The target is a bacterial GIY-YIG domain-containing protein: MINNYFINFDKLINFSVQDLLNEIDTAPKKVISEIKLIDLIFEKQSMTGVYVIFNKSDQAVYVGKTGSRAILERLAAHFDLRPNAFMNSFICALAGKRKRREGPHATAEELQDIYENALTHKLLFIQIPNSVEHKSKIGKIESILRRKLNTSLNSNRGQDKVSNDTLIQDL

The starting design is an 83-residue minibinder: LSVTPEQRQAIVQAILNSPYPPDGIGALIRAVLLFRDVMREQLGESDDDEDDDTEDGKKRAKLLVDVMLDLVEEVRELRKAAQ

Modelled complex:
């Protein structure tokens, strides 16, 4: 369980979209409060790819990505409780607020009230290299999963044109 | 890209002040947010470039990992010495 919270690209590249959806359903997920720094490193570098956040009932509720930024940075940004914080869309959505470029953010008090709840969520990481050959798959898979998993906390709808028979290697 | 000794000390203190294990996300959130503040000062405003594929982005990711691994070990040593 502890060692199996990510889908390795060596497996992923051979999947269809349907195979990926099946793997997401069955793979072990790691409670966010139990994540360690070493869990976010692959081959001595920060992992890149797509991440899926699940609630306590193992329903997928949020999909995000990281290409060149460290996944640790991306996760920590989601938990920024300071007033006027940016990039905390997961915790704002969990509180029922929507971040807009010029709109209000969730207040620090509102974020504090749901902070413990957010830490009880689970994470599954989908490892995708940020290489010239494969980096475009990161955004495409993020968009596909938002739509296919129907994640309630993402404000942006994903791509709905991709058949479940599509091969990941062809993305 | 770099972290000054003063910035590094503030980040170390954020990990030290946490009740959580120093290698866990619970202890590292505040430290990473301070690191983000440092990077924003050095690289300017890039908050709406979530999927940037830049050399600066790659450099900050490497720096973050290297700094946090080093600081986790430093905090472990400090806590062991205080026992």

The binder's second helix lies against the target helix bearing Leu72, Glu73 and Ala76. The binder loop before it meets the target backbone at Leu37, while an acidic loop and the third helix approach target Ser68 and Arg69. All structures and effects on binding here are computed, not measured.

## L33M/L69A

Is L33M/L69A predicted to bind more strongly or more weakly than its parent, the best design so far?

More weakly, so it is dropped. Binder Met33 keeps leucine's contacts and adds target Arg82, but Ala69 hardly reaches target Leu37 and Ile41. That lost hydrophobic packing is the likelier cause, though neither replacement is tested alone.

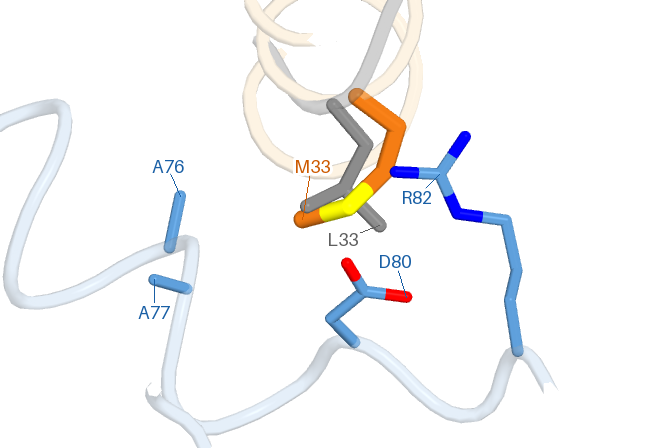
L33M near target Ala76, Asp80 and Arg82, with the old side chain gray, the new orange and target residues blue. In every panel, a dashed line is a polar contact in that particular model; a bond that most other predictions lack is treated as absent in the text.

## D49Y

Is it true that D49Y would leave binding unaffected?

Yes, predicted binding is essentially unchanged. Aspartate and tyrosine at this binder loop position both only graze target Arg69, so their chemistry probably matters little. The parent stays.

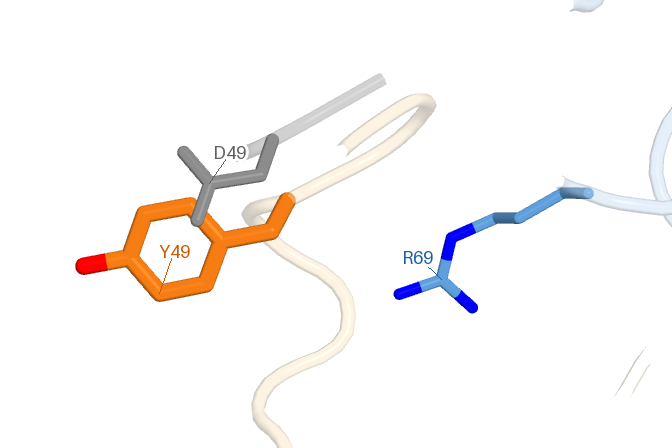
D49Y beside target Arg69.

## G57N

Is G57N tolerated without loss of affinity?

Yes, and predicted affinity even improves. In the binder's third helix, glycine scarcely reaches target Ser68. Asparagine supplies a polar side chain that rests against Ser68 and Arg69 and hydrogen-bonds to the latter, plausibly anchoring the helix to this target loop. This candidate becomes the parent.

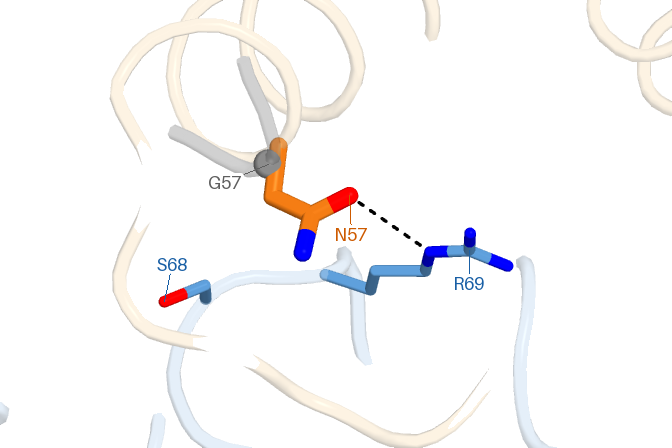
G57N with target Ser68 and Arg69.

## D23E/G24P

Which better describes D23E/G24P: a stronger binder than the parent, or a weaker one?

A far weaker one, by prediction, and it is discarded. Binder Asp23 has a salt bridge to target Lys36 and a backbone hydrogen bond to Leu37. Both vanish, as does binder Ile25's backbone bond to target Ile35. Rigid proline in place of flexible glycine may distort the loop, but Glu23 could also contribute.

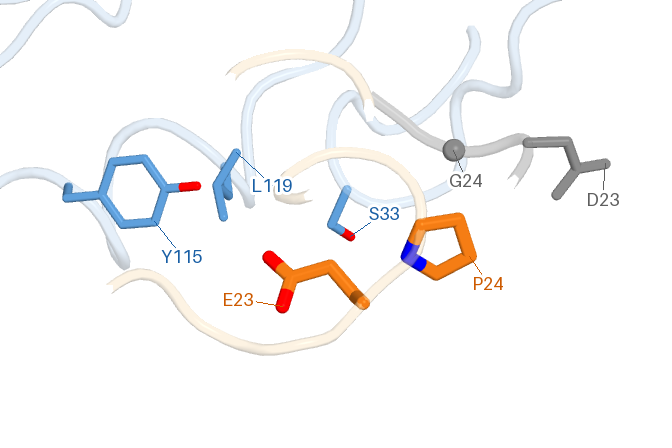
D23E/G24P, with the old binder laid onto the new pose, and target Ser33, Tyr115 and Leu119.

## T54S/N57G

Would T54S/N57G leave binding unaffected?

No, predicted binding drops, so the parent stays. Binder Thr54 only brushes target Ser68, and serine makes no lasting contact. Restoring Gly57 removes the packing and hydrogen bond at target Arg69, probably the main cost given the earlier G57N result.

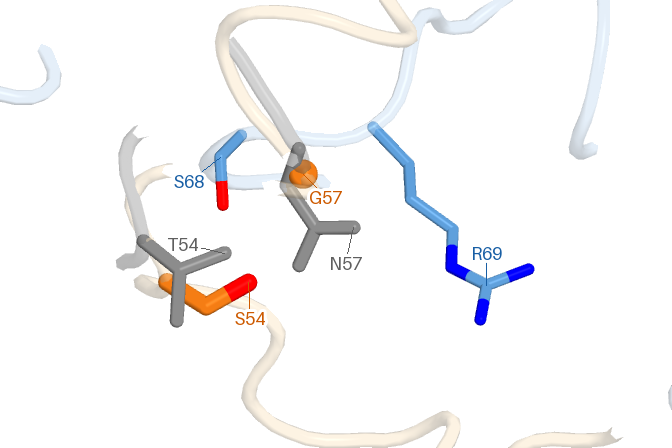
T54S/N57G near target Ser68 and Arg69.

## D23S/V65I

Is D23S/V65I tolerated without loss of affinity?

No, predicted affinity falls sharply, and the candidate is set aside. Binder Ile65 keeps valine's contact with target Ile41 and adds Ser46, but Ser23 loses hold of target Lys36 and Leu37. Release of this loop position is again a plausible cause.

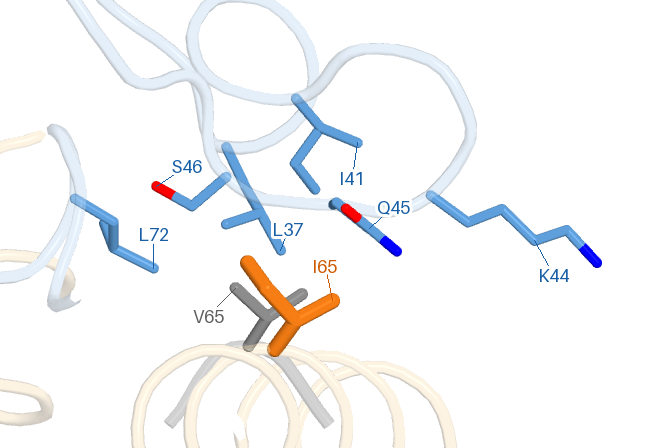
V65I among target Leu37, Ile41, Ser46 and Leu72.

## I25M/L69F

Does I25M/L69F make a stronger binder or a weaker one?

Neither; it is predicted to bind equivalently, and is not kept. Binder Met25 trades target Ile32 for Ala76 and preserves the backbone bond to Ile35. Binder Phe69 reaches beyond target Leu37 to Ile38 and Ile41. These hydrophobic patches seem to accept larger side chains without net benefit.

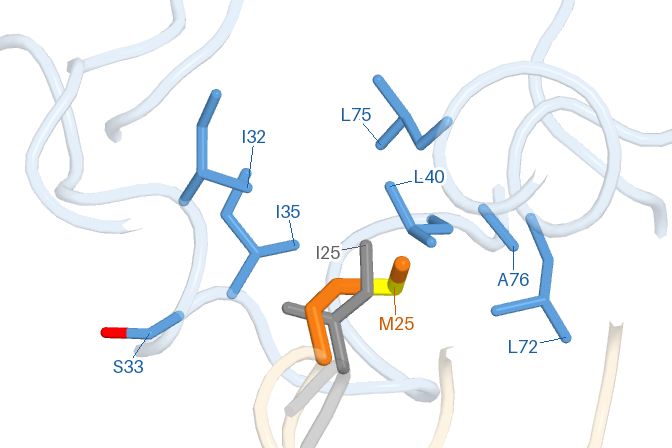
I25M among target Ile32, Ile35, Leu72, Leu75 and Ala76.

## E45N

Is it true that E45N would leave binding as it is?

Yes, the prediction hardly moves, and the parent stays. Binder Glu45 leans on target Phe86, whereas asparagine finds no stable partner, suggesting that this loop contact is dispensable.

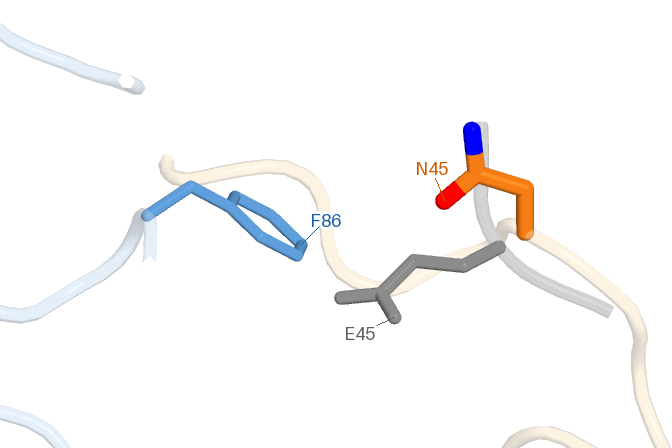
E45N near target Phe86.

## R36S/A61L

Can the binder take R36S/A61L without losing affinity?

No, the predicted loss is large, and the pair is dropped. Binder Arg36 lies against target Glu73 and Ala77 and forms a salt bridge with Glu73; short, neutral serine offers only a hydrogen bond. Binder positions 61 and 57 also lose target Arg69, perhaps through leucine's bulk. Either replacement could be responsible.

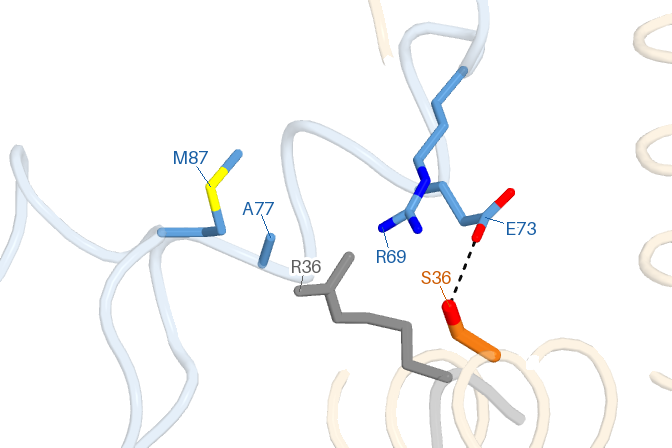
R36S with target Arg69, Glu73 and Ala77.

## I11M/G24N

Which better describes I11M/G24N: stronger than the parent, or weaker?

Stronger, by prediction, and it becomes the parent. Binder Asn24 rests against target Glu34, where glycine only skimmed nearby residues, and binder Gly26 gains a backbone hydrogen bond to target Ser33. Position 11, in the binder's first helix, has no lasting target contact either way. A better-seated loop is the likelier explanation, although Met11 may act indirectly.

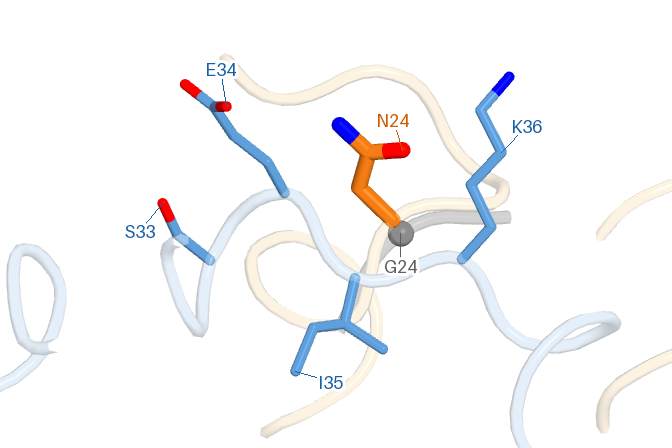
G24N beside target Ser33, Glu34, Ile35 and Lys36.

## N24L/G26E

Would N24L/G26E leave binding unaffected?

Yes, essentially, in the model. Binder Leu24 keeps target Glu34 and adds Lys36, while Glu26 gives up glycine's backbone bond to target Ser33 and meets Leu119. Gains and losses may cancel, and the parent stays.

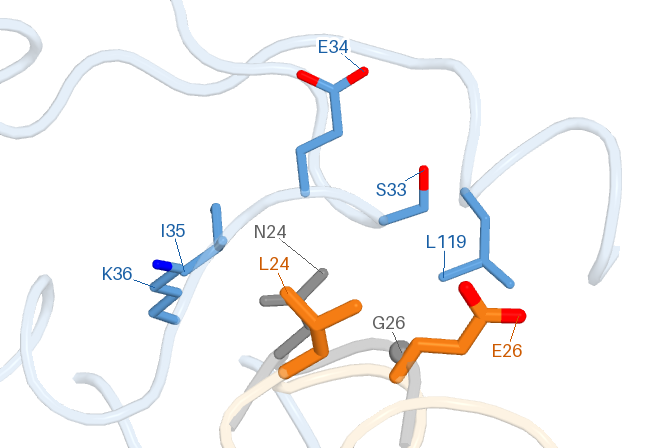
N24L/G26E with target Ser33, Glu34, Lys36 and Leu119.

## E50S

Is E50S tolerated without loss of affinity?

Yes, with predicted affinity unchanged, though it is not adopted. Binder Glu50 only skirts target Arg69 and Arg74. Serine's backbone hydrogen-bonds to Arg69, but binder Asp53 loses its bond to target Asn130, possibly an even trade.

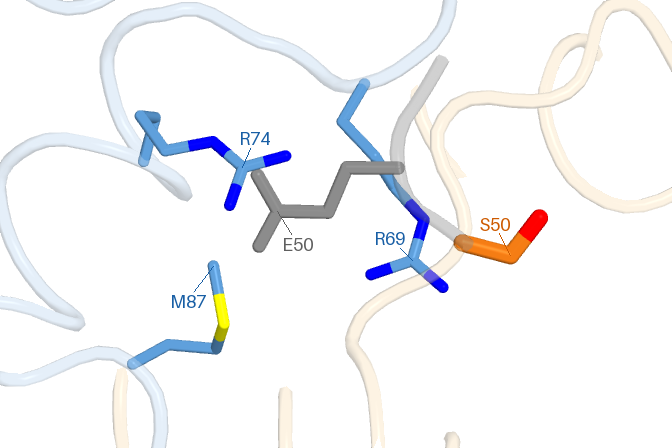
E50S near target Arg69 and Arg74.

## D23F/R60K

Is D23F/R60K a stronger binder than the parent, or a weaker one?

Neither; computed binding is equivalent, and the parent stays. Binder Lys60 preserves the salt bridge to target Glu73. Binder Phe23 loses the one to target Lys36 but, unlike Glu23 and Ser23 earlier, keeps the backbone bond to Leu37. That bond may therefore matter more than the charge.

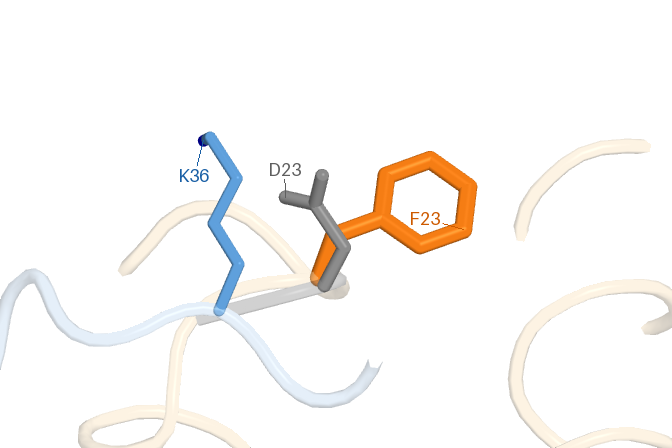
D23F beside target Lys36.

## N24L

Is it true that N24L alone would leave binding unaffected?

Yes, predicted binding holds level, and Asn24 stays. Leucine contacts target Glu34 and Lys36, while binder Asp23 loses its salt bridge. Asparagine's amide thus appears unnecessary here.

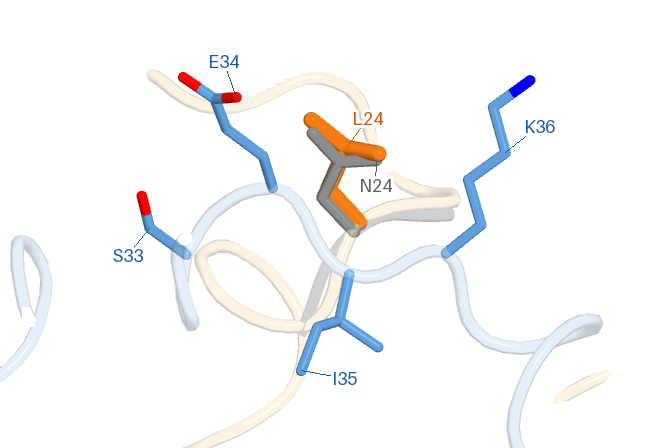
N24L with target Glu34 and Lys36.

## Y20E

Is Y20E tolerated without loss of affinity?

Yes, modelled affinity is about the same. In the binder loop, Tyr20 lies against target Ser33 and Leu119, and glutamate holds neither. The ring may be peripheral, or new third-helix contacts may compensate. The parent is retained.

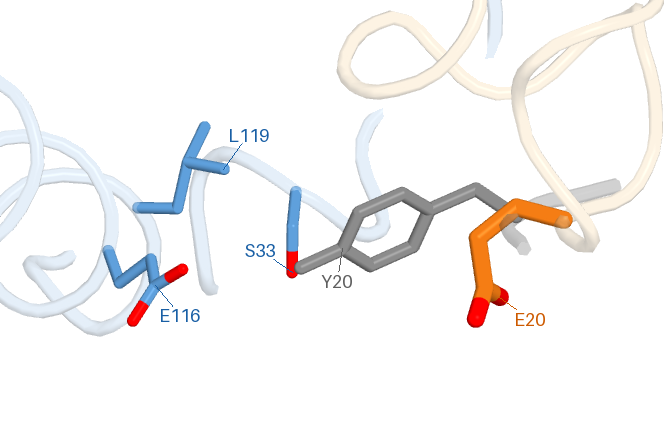
Y20E near target Ser33, Glu116 and Leu119.

## I29S

Does I29S strengthen or weaken binding?

Neither, by prediction, so Ile29 stays. In the binder's second helix, serine keeps target Ala76 but loses Phe79. Removing hydrophobic packing usually has a cost, and the contacts do not clearly explain why none appears.

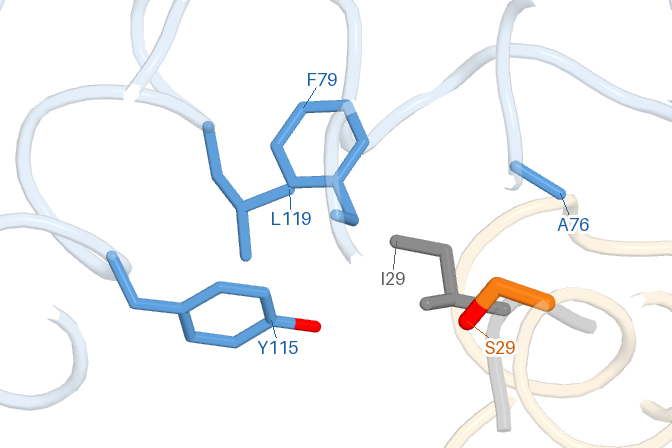
I29S with target Ala76 and Phe79.

## E45D/D51F

Would E45D/D51F leave binding unaffected?

Yes, computed binding is much the same, and the parent stands. The shorter binder Asp45 loses the salt bridge that Glu45 now makes with target Arg69. Binder Asp51 only grazes target residues 66 to 68, and phenylalanine finds no partner. Both loop positions seem to contribute little.

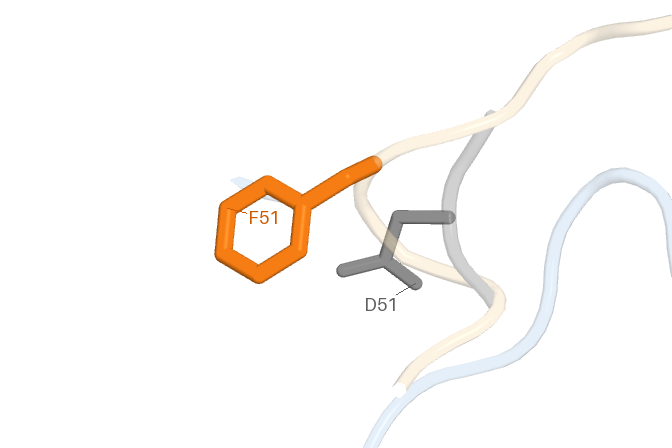
D51F, with the old binder laid onto the new pose and no target residue close enough to draw.

## What the target wants

The best design carries I11M/G24N/G57N and is predicted to bind far better than the start: LSVTPEQRQAMVQAILNSPYPPDNIGALIRAVLLFRDVMREQLGESDDDEDDDTEDNKKRAKLLVDVMLDLVEEVRELRKAAQ

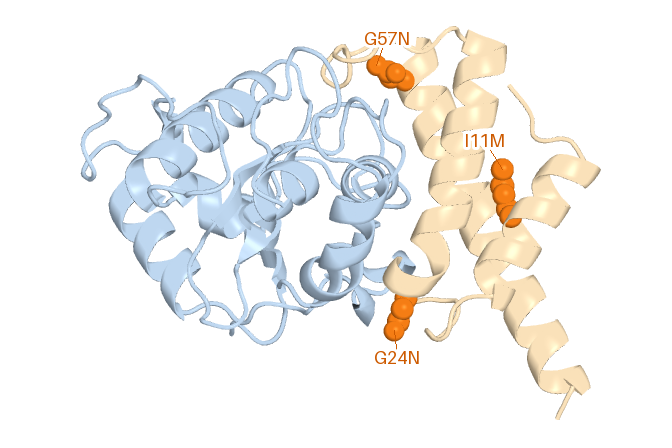
The final complex, with the target pale blue, the binder pale orange and side chains that differ from the start as orange spheres.

The predictions favor backbone hydrogen bonds from binder positions 23, 25 and 26 to target Leu37, Ile35 and Ser33, although the last can be traded away. Loop shape seems to count more than side-chain identity: aspartate or phenylalanine serves at 23, and asparagine or leucine at 24.

They also favor asparagine over glycine at binder position 57, against target Ser68 and Arg69, and positive side chains at binder 36 and 60, facing target Glu73. Large hydrophobic residues suit binder 25 and 69, near target Ile35 and Leu37. Replacements tried at binder 20, 29, 45 and 49 to 51 make little predicted difference.

Judging from paired replacements, the changes to avoid in the binder are those that break position 23's backbone bond, put proline at 24, shrink Leu69, or shorten Arg36 while enlarging Ala61.